User: The target is a bacterial CENP-V/GFA domain-containing protein, possibly just one domain of it.

Target sequence: MSVTTAPFACTYDDGTTGALTEGLEGLNGKRVTQCALSRICGSCGRPLGRPIAFVGSGAEVARNAFHFPPLHLACAEQVVQQVATWQLVTTAGFEFVRPAKQDIDRRPTFEPNSLL

Starting binder: SSEIFKNVESMSDEELEKAFLKGEEEFFRAFMRKYMREKGMTFDQALDRYMELVGADMDMEEFRRVMIEVARAQ

Predicted complex (target, then binder):
């Protein structure tokens, strides 16, 4: 068993993986969209249950808008440790939000809507 | 056309965004069923087709335009 496994949302069709960094340059938009629309965990790729967890920077927590897709709580506890500045929140539900036309950051976000 | 599109002009920007997100999930489910069951694609093949149509970074205005076009085309 490997020491670490890249999160599902950071995996690519060619077998490569993106790095899990604060800038989130390694996220695969295809997998993020899959997580949102199929309601699967961004770490392990298995169906979500309750509670749902999100991880992100303090700014993302303050805005209630996360770029990393939803996670099982146990998965989030593992993922959050990989970026020192990240925080974890739990929720019963979320909305997947596409950018507005004028937004400079064109990445979609996830907005928890039933914080626990 | 869905009820979402009938009410577009009376909704706030926030209401429009929420309505489109709900509509996208249902559209995605129907899209995947069609391409996987009827056309025999794998999940990843069908998902690739979806991503070609919608894109990961498509804004809500363009997404709305695509959804309307698809609905008209049947």

Expert: All structures and effects on binding here are a model's predictions, not measurements.

User: Does changing the binder by Phe43Tyr/Phe63Glu reduce its affinity for the target?

Expert: No, it raises predicted affinity, and this mutant becomes the current lead. Tyr43, on the binder's second helix, packs against target Gln34 as phenylalanine did. Glu63, on the third helix, gives up packing on target Arg98. The binder's Glu25 gains contact with target Leu37, while its loop loses contacts. Neither change can be credited alone.

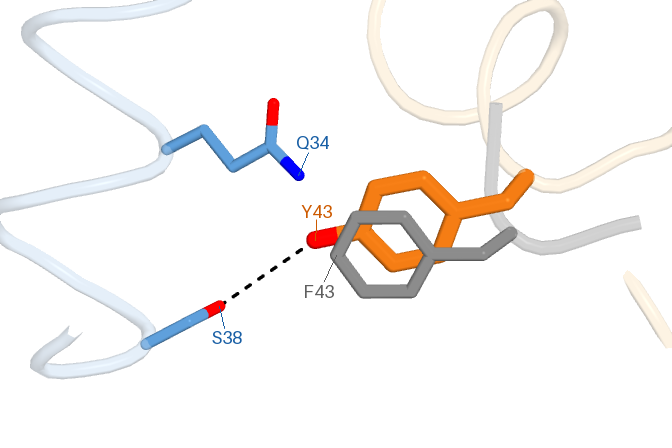
Phe43Tyr beside target Gln34 and Ser38, with the old side chain gray, the new one orange and target residues blue. The close-ups each come from a single predicted structure, whose polar contacts are dashed; a bond that most other predictions lack is treated as absent in the text.

User: How is binding affected by Glu17Lys/Lys34Tyr/Ala56Val/Glu63Phe?

Expert: Positively, in the prediction, so this becomes the current lead, keeping Tyr43. In the binder's loop, Val56 packs against target Pro99, Lys101 and Arg106, where alanine had no steady contact. Binder Glu24 also gains packing on target Arg98. The binder's Lys17, Tyr34 and restored Phe63 make no lasting contact, though they may contribute indirectly.

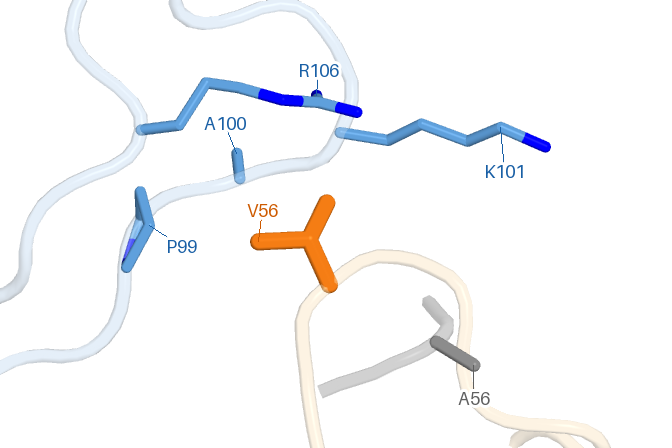
Ala56Val near target Pro99, Lys101 and Arg106, with the old binder overlaid on the new pose.

User: Can you tell me whether Leu21Ser/Glu25Arg/Tyr43Arg/Val54Pro damages the interface?

Expert: Yes, binding likely suffers badly. On the first helix, Ser21 loses leucine's packing on target Arg98, and Arg25 replaces a salt bridge to target Arg39 with a probably repulsive pairing of positive charges. Arg43 only grazes target Gln34 and lacks the hydrogen bond to target Ser38 that Tyr43 makes in the current lead.

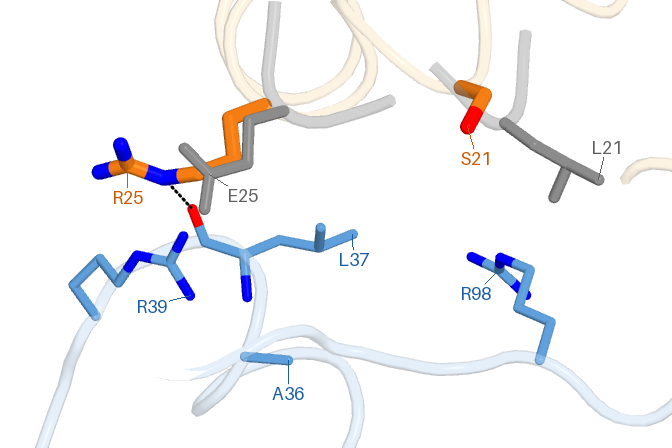
Glu25Arg and Leu21Ser with target Leu37, Arg39 and Arg98.

User: Does the Leu47Phe/Asp48Thr mutant outperform the current lead?

Expert: No, it is predicted to underperform. Phe47 keeps leucine's packing on target Lys30 and Gln34 and adds Thr33. However, Thr48 trades a salt bridge to target Lys30 for a hydrogen bond, and binder Asp44 loses its bridges to target Lys30 and Arg31. The lost charge pairing may outweigh the extra packing.

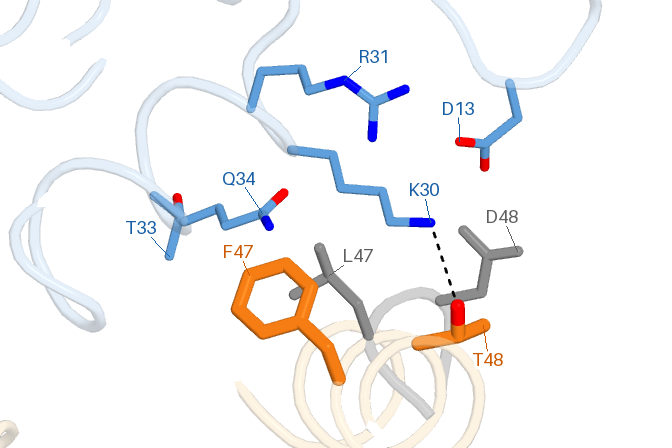
Leu47Phe/Asp48Thr with target Lys30, Arg31, Thr33 and Gln34.

User: Does Glu25Gln/Val56Glu/Met67Phe/Val70Ile reduce affinity?

Expert: Yes, predicted affinity falls. Neutral Gln25 still touches target Leu37 but loses the salt bridge to Arg39. Glu56 pairs with target Arg106 while giving up Pro99 and Lys101. Binder positions 67 and 70 stay off the interface.

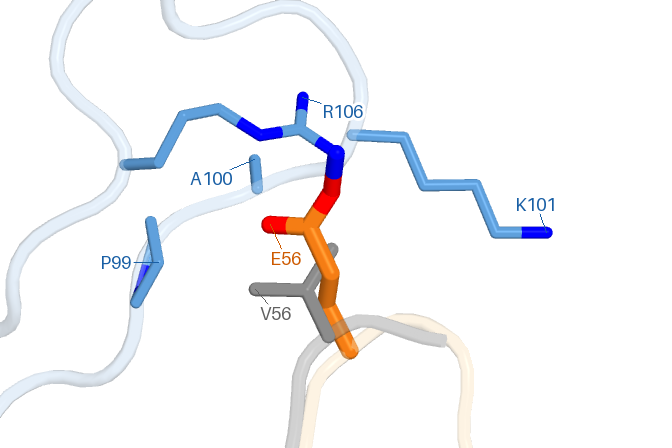
Val56Glu with target Pro99, Lys101 and Arg106.

User: What does Phe20Ile/Glu24Met/Asp44Glu/Asp57Asn do to binding?

Expert: It greatly weakens predicted binding, and no reliable complex emerges. Met24 and Asn57 remove the charges that paired with target Arg98 and Arg106, a plausible cause. Glu44 keeps its charge but is longer.

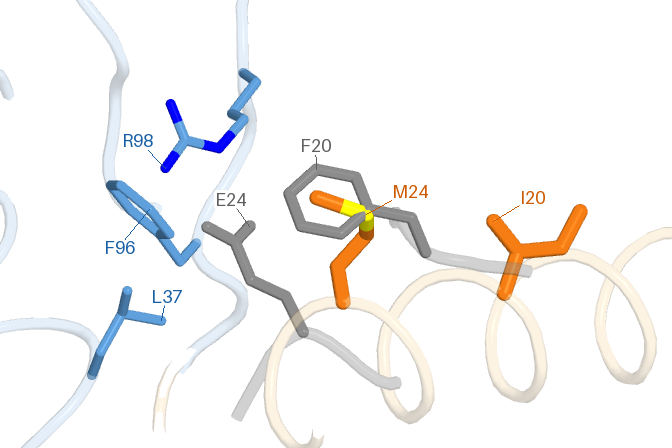
Glu24Met and Phe20Ile overlaid on the lead's pose, near target Leu37 and Arg98.

User: Would Phe20Asn/Glu25Arg/Met51Arg/Val54Ser damage the interface?

Expert: Yes, probably severely, and the binder's placement becomes uncertain. Glu25 paired with target Arg39, and Met51 packed on target Lys30 and Thr33, so both new arginines would bring positive charge toward positive residues.

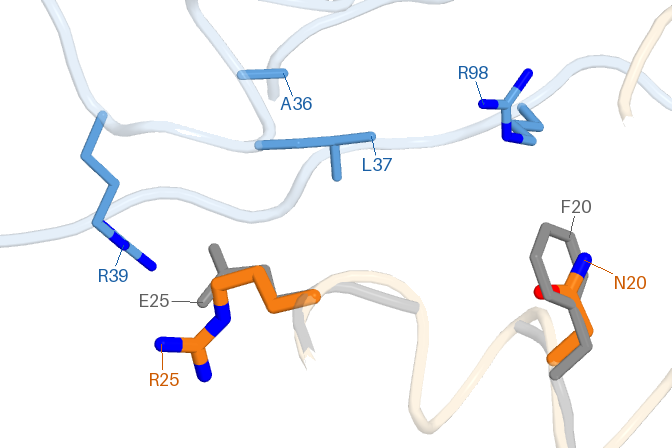
Glu25Arg and Phe20Asn overlaid on the lead's pose, near target Arg39 and Arg98.

User: Does Leu21Trp/Glu24Trp/Glu25Tyr/Leu47Gln bind better than the current lead?

Expert: No, it is expected to do far worse, with no dependable binding position. Bulky rings replace the glutamates that paired with target Arg98 and Arg39, and polar glutamine replaces the leucine against target Lys30 and Gln34.

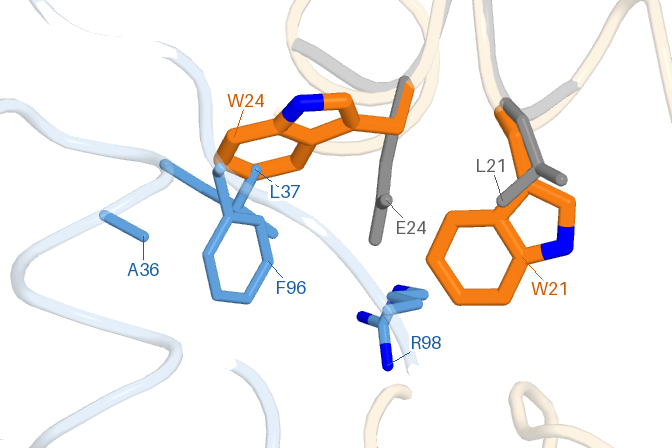
Glu24Trp and Leu21Trp overlaid on the lead's pose, near target Leu37 and Arg98.

User: Does Gly23His/Phe28Tyr/Gly55Asp/Val56Ala lower affinity?

Expert: No, predicted affinity stays about level, and the current lead stands. Tyr28 packs on target Leu37 as phenylalanine did, while His23 and Asp55 make no steady contact. Ala56 only brushes the target loop around Pro99, suggesting that valine's packing there is not essential.

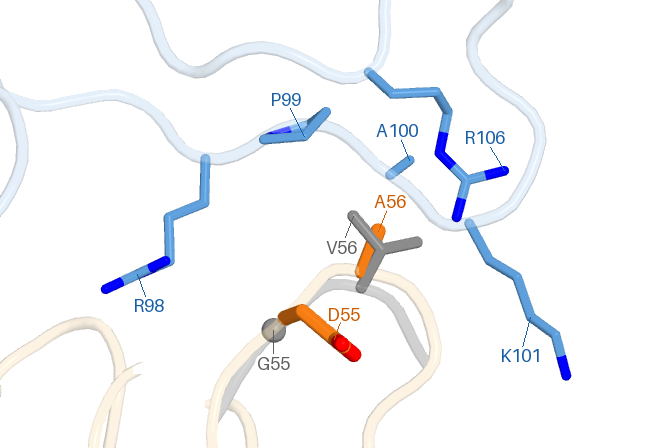
Val56Ala and Gly55Asp with target Arg98, Pro99, Lys101 and Arg106.

User: How does binding respond to Glu24Tyr/Glu25Leu/Tyr43Leu/Asp48His?

Expert: Very negatively, in the model, and the binder sits differently. Positions 24, 25 and 48 lose their acids and all steady contact, including salt bridges to target Arg98, Arg39 and Lys30. Leu43 leaves target Gln34 and skims target Lys101 through Ile104.

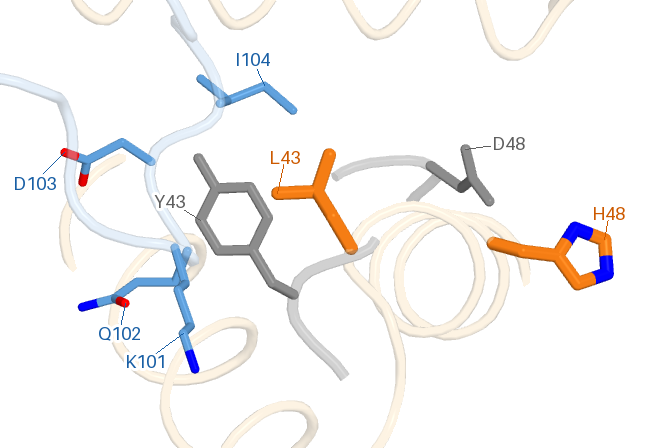
Tyr43Leu and Asp48His near target Lys101 through Ile104, with the old binder overlaid on the new pose.

User: Can you say whether Phe28Thr/Asp44Ala harms the interface?

Expert: Yes, binding likely suffers greatly, with no convincing complex predicted. Threonine lacks the ring that covered target Leu37, and alanine cannot form Asp44's salt bridges to target Lys30 and Arg31. Either loss could be responsible.

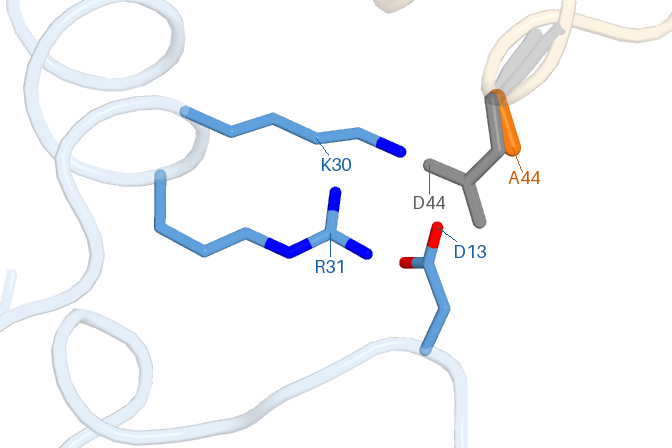
Asp44Ala overlaid on the lead's pose, near target Asp13, Lys30 and Arg31.

User: Does Phe28His/Tyr43Trp/Tyr50Leu/Val56Ala outperform the current lead?

Expert: No, it falls far behind in the prediction and finds no settled position. Binder Phe28 and Tyr50 both packed on target Leu37, which polar histidine and smaller leucine may cover poorly. Trp43 lacks the hydroxyl that bonded to target Ser38. Ala56 was tolerated earlier, making it a less likely cause.

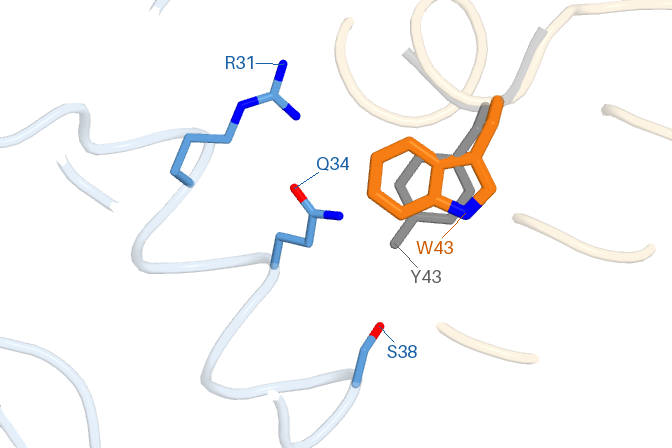
Tyr43Trp overlaid on the lead's pose, near target Gln34 and Ser38.

User: Does Tyr43Thr/Leu47Gly reduce affinity?

Expert: Yes, predicted affinity drops sharply. These small residues give up the packing around target Gln34, and glycine may also loosen the binder's helix. New hydrogen bonds from binder Thr42 and Asp44 to target Asp13 apparently fail to compensate.

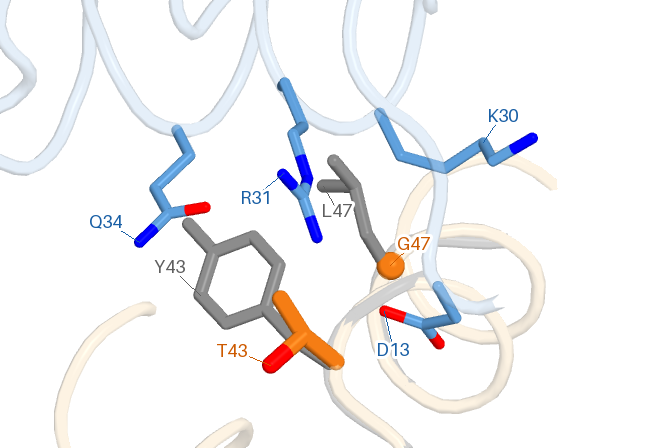
Tyr43Thr/Leu47Gly near target Asp13, Lys30 and Gln34, with the old binder overlaid on the new pose.

User: How is binding affected by Glu24Trp/Asp44Glu/Asp48Trp/Met51Tyr?

Expert: Very negatively, by prediction, with no trustworthy placement. The tryptophans remove acids that paired with target Arg98 and Lys30, and the rings at 48 and 51 may crowd the target helix around Lys30.

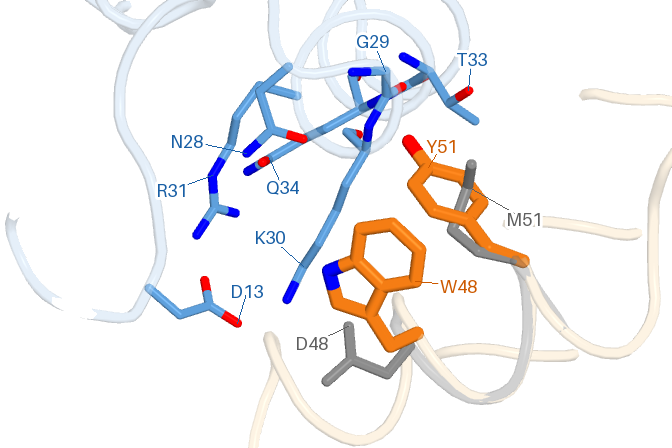
Met51Tyr and Asp48Trp overlaid on the lead's pose, near target Lys30 and Thr33.

User: Would Glu24Asp/Glu25Ala/Tyr43Ala/Leu47Arg damage the interface?

Expert: Yes, probably badly, and the model cannot place the binder reliably. The alanines remove side chains that bound target Arg39, Gln34 and Ser38, while Arg47 would put positive charge beside target Lys30. Shorter Asp24 might not reach target Arg98.

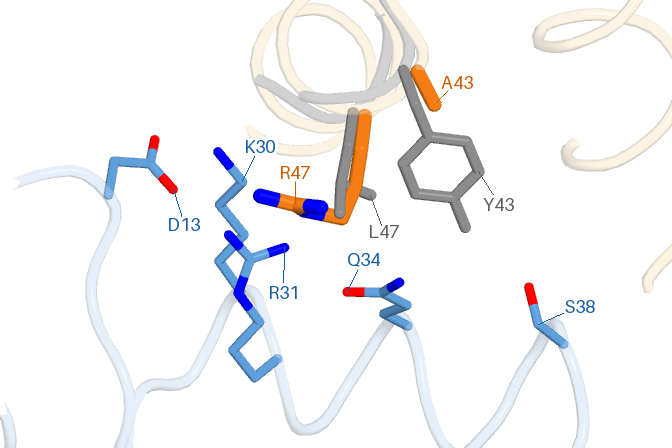
Leu47Arg and Tyr43Ala overlaid on the lead's pose, near target Lys30, Gln34 and Ser38.

User: Does Glu25Leu/Phe28Tyr/Tyr50Met/Val54Ile beat the current lead?

Expert: No, its predicted binding is far weaker. Tyr28 and Met50 still pack on target Leu37, and Ile54 gains a backbone hydrogen bond to target Arg98. But Leu25 loses the salt bridge to target Arg39, and binder Glu24 slips off target Leu37, which may explain part of the drop.

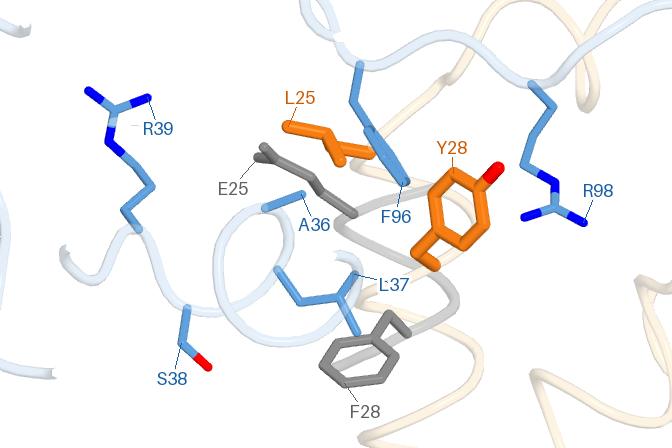
Glu25Leu and Phe28Tyr with target Leu37, Arg39 and Arg98.

User: Does Glu24Ile/Glu25Lys/Tyr50Asp/Val54Asn lower affinity?

Expert: Yes, steeply in the prediction, leaving the binding position unresolved. The acids facing target Arg98 and Arg39 are gone, and Asp50 would set a charge against the target's hydrophobic Leu37.

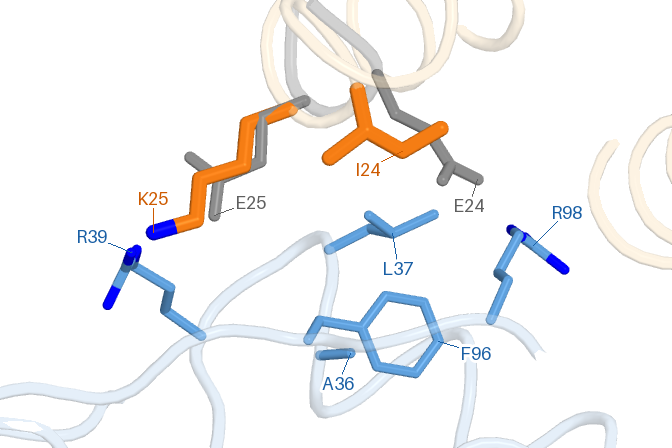
Glu24Ile and Glu25Lys overlaid on the lead's pose, near target Leu37, Arg39 and Arg98.

User: What does Tyr50Phe/Val56Glu do to binding?

Expert: It weakens predicted binding. Phe50 keeps contact with target Leu37 and adds Thr33. Glu56 again trades packing on target Pro99 and Lys101 for a salt bridge to Arg106. That exchange may be unfavorable, but since alanine is tolerated here, lost packing alone is an incomplete explanation.

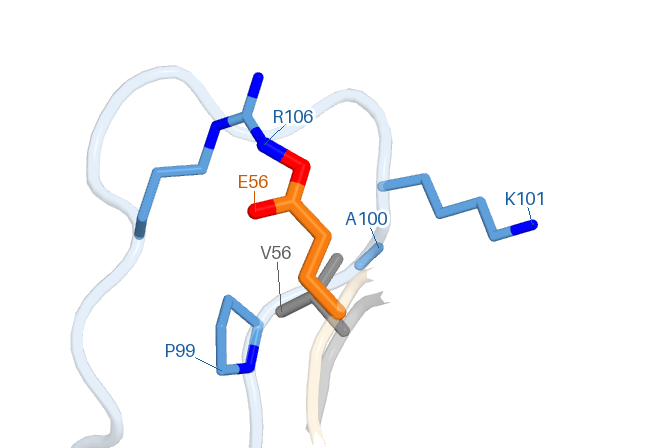
Val56Glu with target Pro99, Lys101 and Arg106.

User: Can you tell me whether Glu24Ile/Asp57Glu damages the interface?

Expert: Yes, binding likely suffers heavily, and no clear complex is predicted. Glu57 retains the charge that paired with target Arg106, whereas Ile24 cannot form a salt bridge to target Arg98. That makes Ile24 the likelier cause, though it is never tested alone.

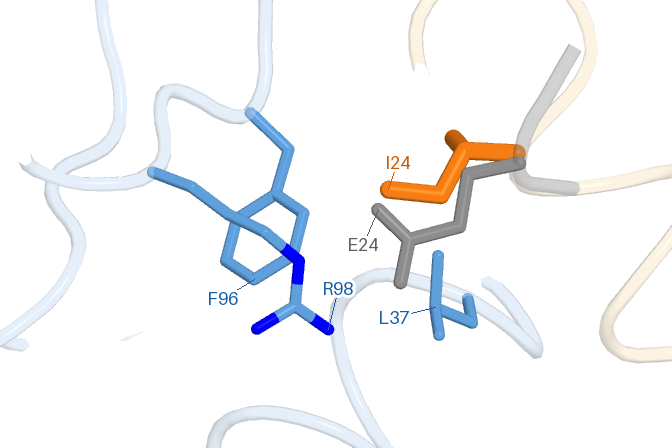
Glu24Ile overlaid on the lead's pose, near target Leu37 and Arg98.

User: Which design comes out best?

Expert: The second mutant, carrying Glu17Lys/Lys34Tyr/Phe43Tyr/Ala56Val relative to the start. It is predicted to bind far better than the starting binder, with a confidently modelled interface.

Final sequence: SSEIFKNVESMSDEELKKAFLKGEEEFFRAFMRYYMREKGMTYDQALDRYMELVGVDMDMEEFRRVMIEVARAQ

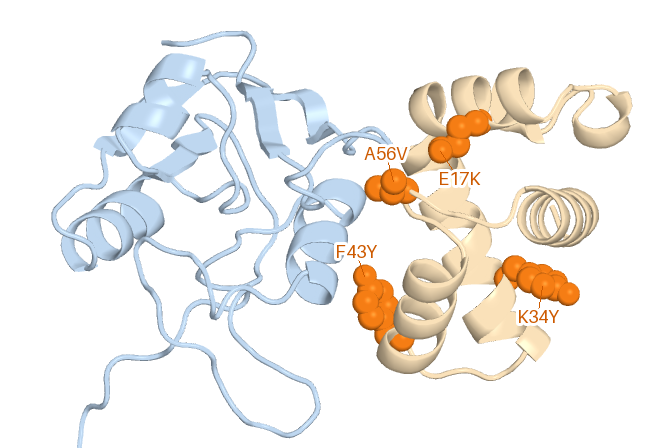
The whole final complex, target pale blue and binder pale orange, with side chains that differ from the start as orange spheres.

User: What does this target want from a binder?

Expert: The predictions favor acids around a well-packed center, though changes always come in groups, so individual roles are inferred. Binder Glu24 and Glu25 pair with target Arg98 and Arg39, and every mutant replacing either fares worse. Binder Asp44 and Asp48 engage target Lys30, with Asp44 also reaching Arg31, while binder Asp57 meets target Arg106.

In the center, the predictions favor phenylalanine or tyrosine at binder position 28 and tyrosine at 50 against target Leu37. Binder Tyr43, Leu47 and Met51 cover the same target helix from Lys30 to Ser38. Binder Leu21 rests on target Arg98, and a small nonpolar residue suits binder position 56.

The predictions disfavor removing the acids, facing the target's lysines and arginines with positive charge, shrinking the central side chains, crowding the interface with tryptophan, or putting glutamate at binder position 56.